# Editing a nanobody against a DUF4397 protein

The target is a DUF4397 domain-containing protein from Sphingobacterium hungaricum: MINGYVEEPGVIYRVHQNGYNDPLFRLNYKSYLKNTLLYAGSRQLSIYSGVNNAKIVDTVYTFKDSTSYSGFVYGLPGDAKFIVSEDKSIADLGDNAGLRFFHLADGVDDVNITIGNETSPVFTRTEQQDSTNIATNQVFVAKASGSTTIVAKNAAGTEIARRENYDLKPGRYYSIILIGDATSTELPLYIGLIEY

The starting binder is a nanobody: QVQLVESGGGVVQAGGSLRLSCAASGSISNIVAMAWYRQAPGNVRRLVAAIGVDSDYTNYEDSVRGRFTISRDNAENTVSLQMNSLKPEDTAIYYCNVGQIIELGDRAGPSWGQGTQVTVSS

Structure prediction before any mutation:
């Protein structure tokens, strides 16, 4: 469970009747709980604001057996959003890193991601992630491992966020996410990574 | 990164006892819970017991409640599972697990140990 919901101190979440995930967990903004195993079948998810305990997400997701998932909460107070990705390895990764990107930020539509010294974007998005295109956007692509810089740019080509000196390990998978609010000075745009 | 090492599995007669142990080392300050899961042949891995790190939280699968006890040694960052009154249906590979809260961009270690076999003869 990844917290990109633009609110401090964070959220509280629960996956009902799913063993270890059944207790309520607190997640600060810009953090995730790396949890392990979900029981297959239809399960209720509940996510609450850490500020006022209002239920911001209440949904049912059907988990398949032998499948790994990532849940992402994001958006602004009063407009929380939630998606679930399938986390499927790619054949022939070798010594490369597996990368994917989700645009979870508010206040910016077009986002282009460049990695290292590449001049062309590795990922391009025209809007914040929703339920459309999740099947395409959740797919990992192989890229060179090693220390790199990740840059997000808007439609005009202006840099809107940067992450320097991130060491991509060979054979590892990463979700790159853009979170935050382009109009906020307190919770600005931020490039995060989930290491699998 | 966190590293998990399980021990204490083996073969035991029905009604007997075993104690499993899992030592966590490395980057352990972000562990919020520790657990034991088990997987019997042909089945999915299922929760056996869980314990909170800085809370009084414990949870047990109904089939082991009253027979199994999860405990944690804070000084050695070790979680143990005392298994009493063992039954043939307790036969499985037992896995240590950790729940970690990780900041975006930090490294994540493995959440699971290698597994330890428990076999209960009738």
């Amino acid at each position: 469970m990844i917290n990109g919901y633009v609110e401090e101190p964070g959220v509280i979440y629960r996956v009902h009747q799913n063993g270890y995930n059944d207790p309520l967990f607190r997640l600060n903004y810009k953090s995730y709980l790396k949890n392990t195993l979900l029981y297959a079948g239809s399960r209720q998810l509940s996510i609450y604001s850490g500020v006022n305990n209002a239920k911001i997400v209440d949904t049912v997701y059907t988990f398949k057996d032998s499948t790994s998932y990532s849940g992402f909460v994001y958006g602004l107070p009063g407009d929380a959003k939630f998606i679930v990705s399938e986390d499927k390895s790619i054949a022939d990764l070798g010594d490369n890193a597996g990368l994917r990107f989700f645009h979870l930020a508010d206040g910016v539509d077009d986002v282009n991601i460049t990695i290292g010294n590449e001049t062309s974007p590795v990922f391009t998005r025209t809007e914040q992630q929703d339920s459309t295109n999740i099947a395409t956007n959740q797919v990992f692509v192989a890229k060179a491992s090693g220390s790199t810089t990740i840059v997000a740019k808007n439609a005009a080509g202006t840099e809107i966020a940067r992450r320097e000196n991130y060491d991509l390990k060979p054979g590892r998978y990463y979700s790159i996410i853009l979170i935050g609010d382009a109009t906020s000075t307190e919770l600005p745009l931020y490039i995060g990574l989930i290491e699998y | 990164q966190v590293q998990l090492v399980e021990s204490g599995g083996g073969v035991v007669q029905a009604g007997g006892s075993l104690r499993l142990s899992c030592a966590a080392s490395g980057s352990i300050s972000n562990i919020v819970a520790m657990a034991w899961y088990r997987q019997a042949p042909g089945n999915v891995r299922r929760l056996v017991a869980a314990i909170g790190v800085d809370s009084d939280y414990t949870n047990y699968e109904d089939s082991v409640r009253g027979r199994f006890t999860i405990s944690r040694d804070n000084a050695e960052n070790t979680v143990s599972l005392q298994m009493n009154s063992l039954k043939p249906e307790d036969t499985a590979i037992y896995y240590c697990n950790v729940g970690q809260i990780i900041e975006l961009g930090d490294r994540a270690g493995p959440s699971w140990g290698q597994g330890t076999q428990v076999t209960v003869s009738s």

Residues are numbered sequentially along each chain, not by an antibody scheme. The binder's CDR3 pairs backbone to backbone with the target strand carrying Lys30, Tyr32 and Lys34, and reaches toward the target's C-terminal strands. CDR1, CDR2 and the framework meet the target's loops around Tyr20 and Leu37.

Every structure and outcome here is a computational prediction, untested by experiment.

## A33I

Q: What happens when the binder's CDR1 Ala33 becomes isoleucine?

A: The edit brings a predicted gain. Alanine rests against target Tyr20, whereas isoleucine meets Phe25 and Leu37. A larger aliphatic side chain probably fills the space between these hydrophobic residues better. This mutant becomes the working design.

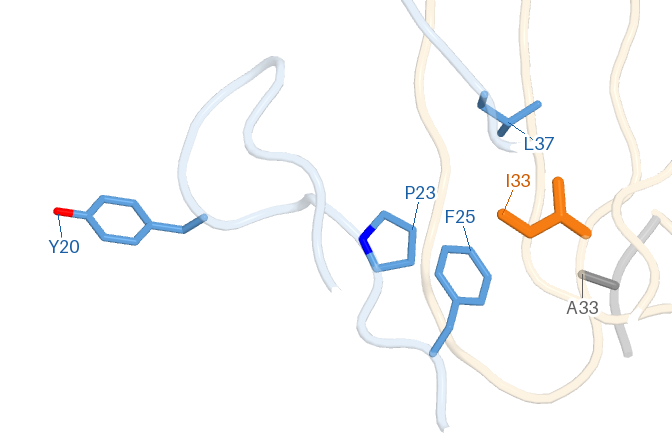
A33I near target Tyr20, Phe25 and Leu37, with the old side chain gray, the new one orange and target residues blue. In every panel, a dashed line is a polar contact in that particular model; the text goes by what most predictions agree on, which may be fewer bonds.

## N59R

Q: How does arginine fare in place of CDR2 Asn59?

A: It underperforms in silico and is dropped. Arginine forms a salt bridge with target Asp22 and a hydrogen bond to the Gly19 backbone, but both this position and binder Leu47 lose touch with target Tyr39. The exposed charge pair apparently cannot repay the lost packing.

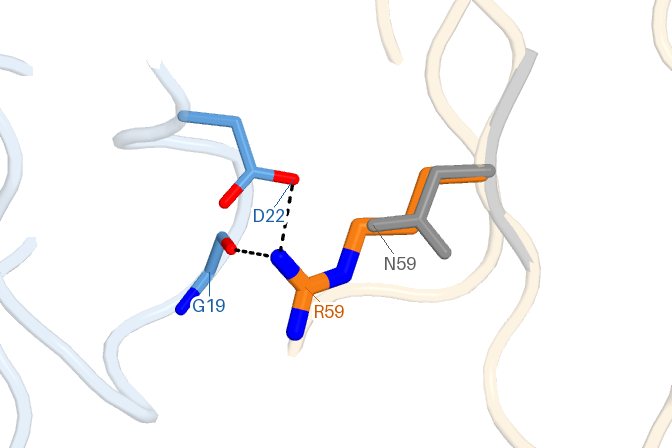
N59R near target Gly19 and Asp22, with the old binder laid onto the new pose.

## G109S

Q: What does serine do at the binder's Gly109, in CDR3?

A: The edit is predicted to be neutral. Either residue hydrogen-bonds to target Lys34 through its backbone, and the added hydroxyl finds no partner on the target. Glycine stays.

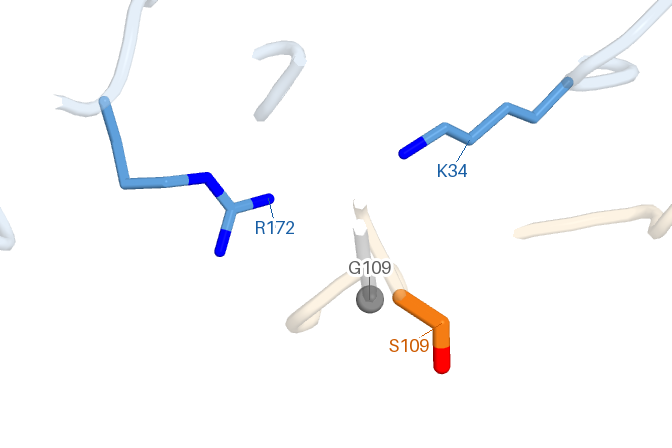
G109S near target Lys34 and Arg172.

## Q100E

Q: What if CDR3 Gln100 takes on a negative charge as glutamate?

A: The prediction is essentially unchanged, so glutamine remains. Backbone pairing with target Lys34 persists, but no salt bridge forms: a nearby lysine does not guarantee one. Binder Asp56 picks up contacts with target Tyr20 and Asn21, to no evident benefit.

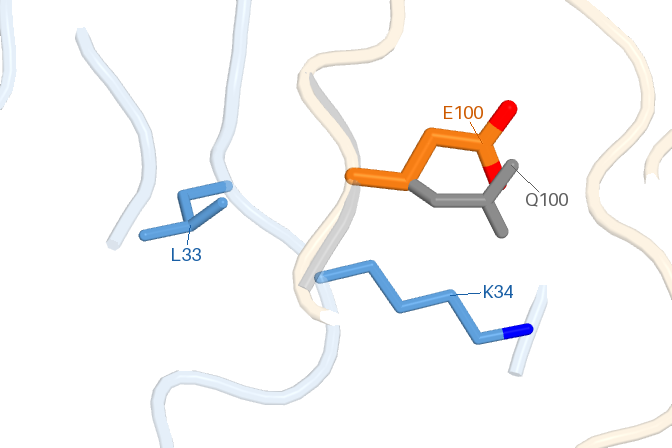
Q100E near target Leu33 and Lys34.

## A108S

Q: And a hydroxyl on CDR3 Ala108?

A: This mutant performs about as well in silico and is not kept. Serine adds hydrogen bonds to target Lys34 and the Glu195 backbone, while giving up packing against Glu195 and a backbone bond to Arg172. The exchanges may simply cancel.

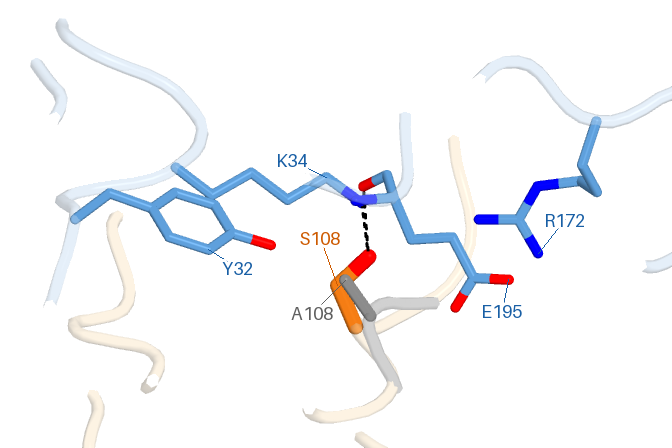
A108S near target Lys34, Arg172 and Glu195.

## I102L

Q: How does CDR3 respond when Ile102 becomes its isomer, leucine?

A: There is no clear predicted gain or loss. Leucine keeps the backbone pairing with target Tyr32 and lies against both Tyr32 and Lys34. The aromatic ring and the lysine's hydrocarbon stem seem to accept either shape. Isoleucine is retained.

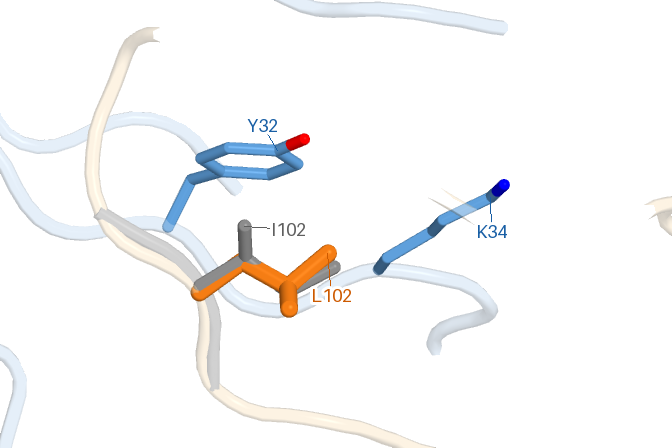
I102L near target Tyr32 and Lys34.

## L104H

Q: What follows from putting histidine at CDR3 Leu104?

A: The edit is predicted to be neutral, and leucine stays. Leucine nestles among target Lys30, Tyr32, Ile177, Tyr190, Gly192 and Ile194. Histidine keeps only the packing against Lys30, and backbone pairing there is lost. New hydrogen bonds, from binder Glu103 to target Asn28 and binder Arg107 to target Tyr166, may compensate, though the contacts do not fully explain this tolerance.

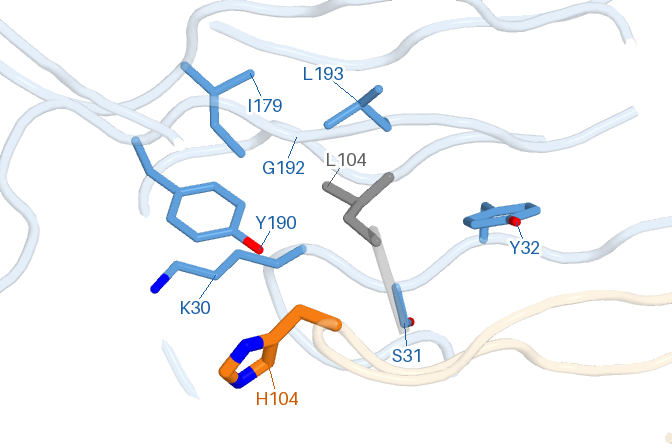
L104H near target Lys30, Tyr32, Tyr190 and Gly192.

## G52V

Q: What happens when CDR2 Gly52 becomes valine?

A: Valine is predicted to improve binding. Glycine has no lasting contact, whereas valine sits against target Pro23 and Phe25, plausibly covering hydrophobic surface that glycine cannot reach. Nearby, binder Val32 shifts from target Phe25 to Leu33, and binder Tyr57 gains a hydrogen bond to target Asp22. The working design now carries A33I and G52V.

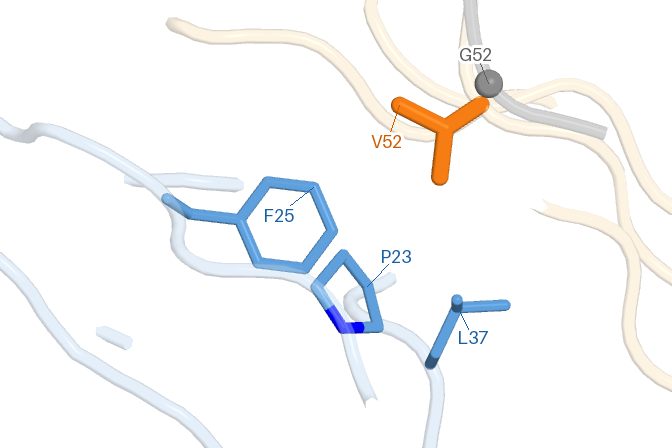
G52V near target Pro23, Phe25 and Leu37.

## I102T

Q: How does threonine fare at the binder's Ile102?

A: The result is a large predicted loss, and the edit is discarded. Threonine holds on to target Tyr32 but no longer packs against Lys34, whose backbone pairing with binder Gln100 also disappears. Since leucine is tolerated, this position probably needs enough nonpolar bulk to span both residues, which the shorter, polar threonine lacks.

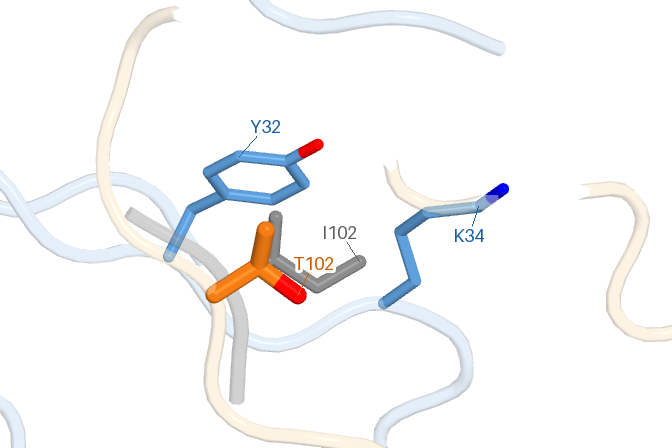
I102T near target Tyr32 and Lys34.

## Y57G

Q: What if CDR2 Tyr57 is reduced to glycine?

A: This is predicted to impair binding, so tyrosine stays. Tyrosine lies across target Asn21, Asp22, Pro23 and Leu37 and hydrogen-bonds to Asp22, while glycine merely grazes Tyr20 and Asn21. Binder Ala50 and Val52 settle against target Tyr20, but apparently cannot replace the broad ring and its polar tip.

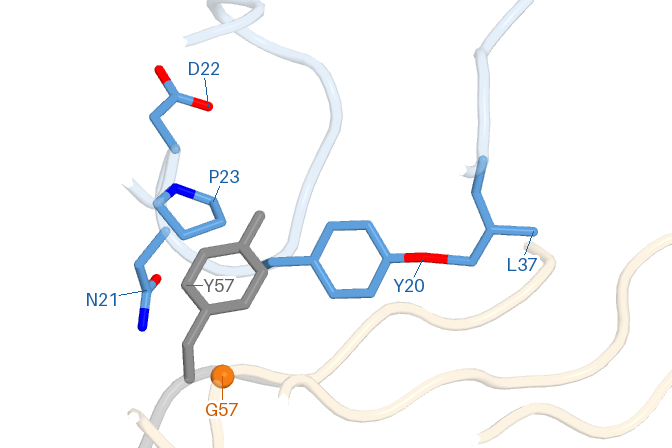
Y57G near target Asn21, Asp22, Pro23 and Leu37.

## E103K

Q: What does reversing the charge at CDR3 Glu103 do?

A: It makes little difference in silico. Both glutamate and lysine only brush the target around Lys30, Ser31 and Tyr32, so the charge probably faces solvent. The working design keeps glutamate.

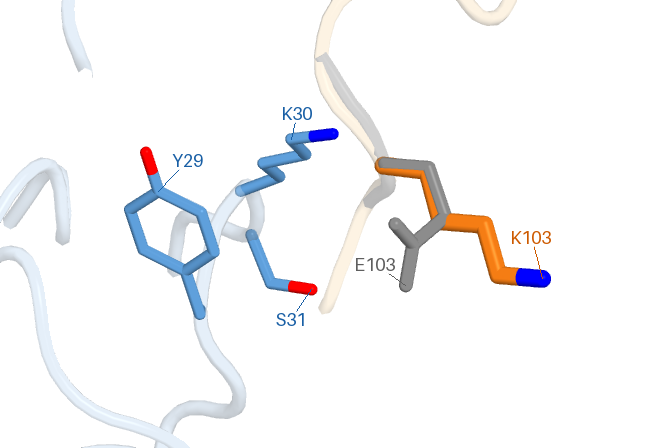
E103K near target Tyr29, Lys30 and Ser31.

## G99Y

Q: How does tyrosine fare in place of CDR3 Gly99?

A: The edit is predicted to be strongly deleterious and is set aside. Glycine sits lightly beside target Leu33, Lys34 and Asn35. Tyrosine presses against Asn35 and Thr36, while binder Ile33 loses its hold on target Thr36 and Leu37. The ring likely crowds an already useful neighbour out of place.

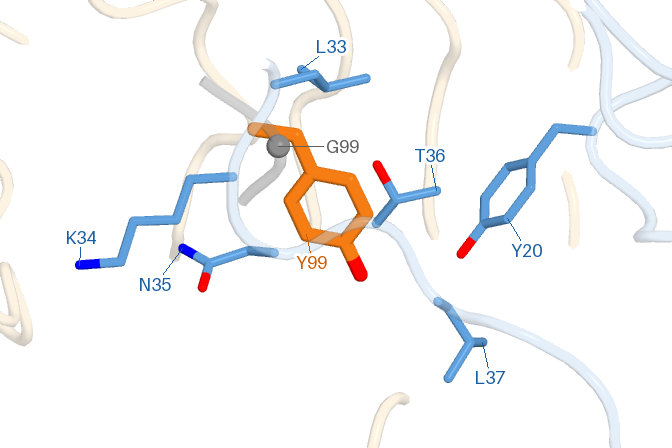
G99Y near target Asn35, Thr36 and Leu37.

## L104G

Q: And glycine at the binder's Leu104?

A: The mutant underperforms in silico, so leucine remains. Leucine's packing and backbone bonds give way to faint contact with target Lys30, Ser31 and Tyr190. Histidine also sheds most of those contacts without penalty, so lost hydrophobic packing cannot be the whole explanation. Having no side chain at all may leave the loop too flexible.

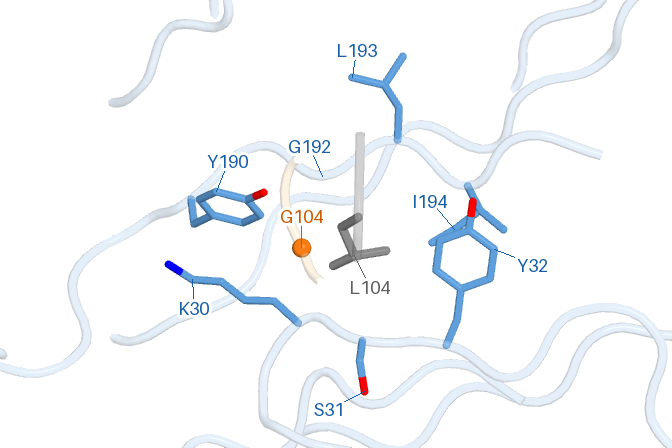
L104G near target Lys30, Ser31, Tyr32 and Tyr190.

## V98P

Q: What does proline do at CDR3 Val98?

A: It brings a predicted loss and is not adopted. The backbone hydrogen bond to target Asn35 survives, and the small shifts elsewhere do not explain the result. Proline's ring may strain the base of CDR3.

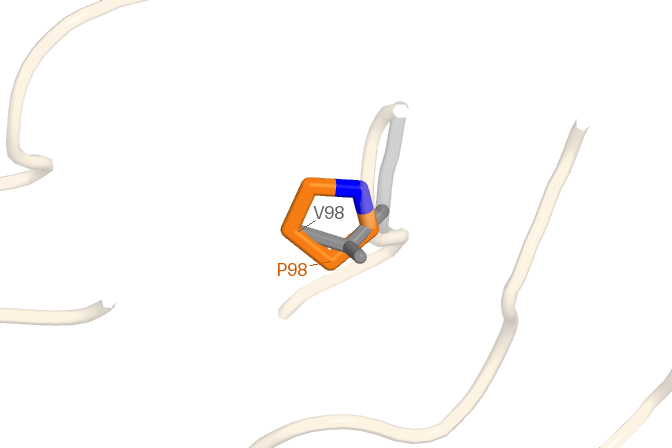
V98P, with no target residue close enough to be drawn.

## I33Y

Q: What happens when the binder's Ile33 becomes tyrosine?

A: Binding is predicted to be severely impaired. Tyrosine keeps target Phe25, reaches Tyr20 and hydrogen-bonds to Asn35, but abandons Leu33, Thr36 and Leu37. Taken with alanine, this suggests a space that suits a medium aliphatic side chain and fits an aromatic ring poorly. Isoleucine stays.

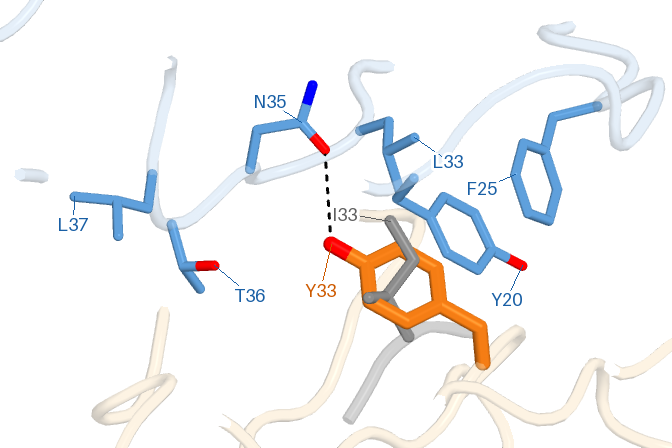
I33Y near target Tyr20, Phe25, Asn35 and Leu37.

## What this target wants from a binder

The best design carries A33I and G52V and far outperforms the starting nanobody in silico, with a confidently predicted interface: QVQLVESGGGVVQAGGSLRLSCAASGSISNIVIMAWYRQAPGNVRRLVAAIVVDSDYTNYEDSVRGRFTISRDNAENTVSLQMNSLKPEDTAIYYCNVGQIIELGDRAGPSWGQGTQVTVSS

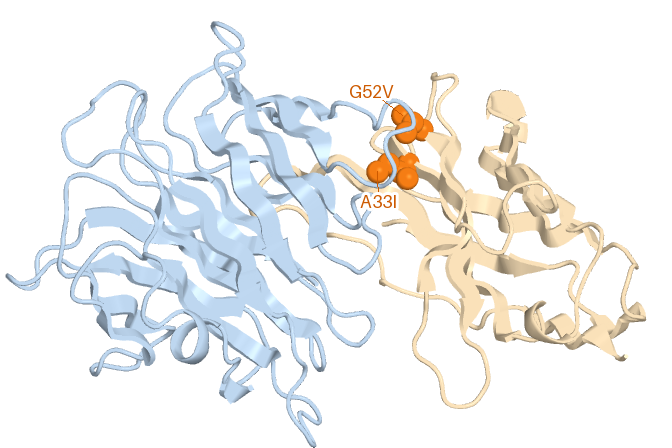
The final complex, with the target pale blue, the binder pale orange and the side chains that differ from the start as orange spheres.

The predictions favor compact hydrophobic side chains against the target's Pro23, Phe25, Leu33 and Leu37: isoleucine at binder position 33 and valine at 52. Beside them, they favor keeping binder Tyr57 over the target's Asn21–Pro23 loop, and binder Asn59 against target Tyr39.

In CDR3, they favor preserving the backbone pairing of positions 100, 102 and 104 with the target strand. Position 102 does best with isoleucine or leucine across target Tyr32 and Lys34, while 104 accepts leucine or histidine. The polar and charged swaps tried at binder positions 100, 103, 108 and 109 offer no predicted advantage.

They disfavor tyrosine at binder positions 33 and 99, threonine at 102, glycine at 57 and 104, proline at 98 and arginine at 59. Overall, the predictions favor filling hydrophobic gaps with side chains of fitting size while leaving neighbouring contacts intact.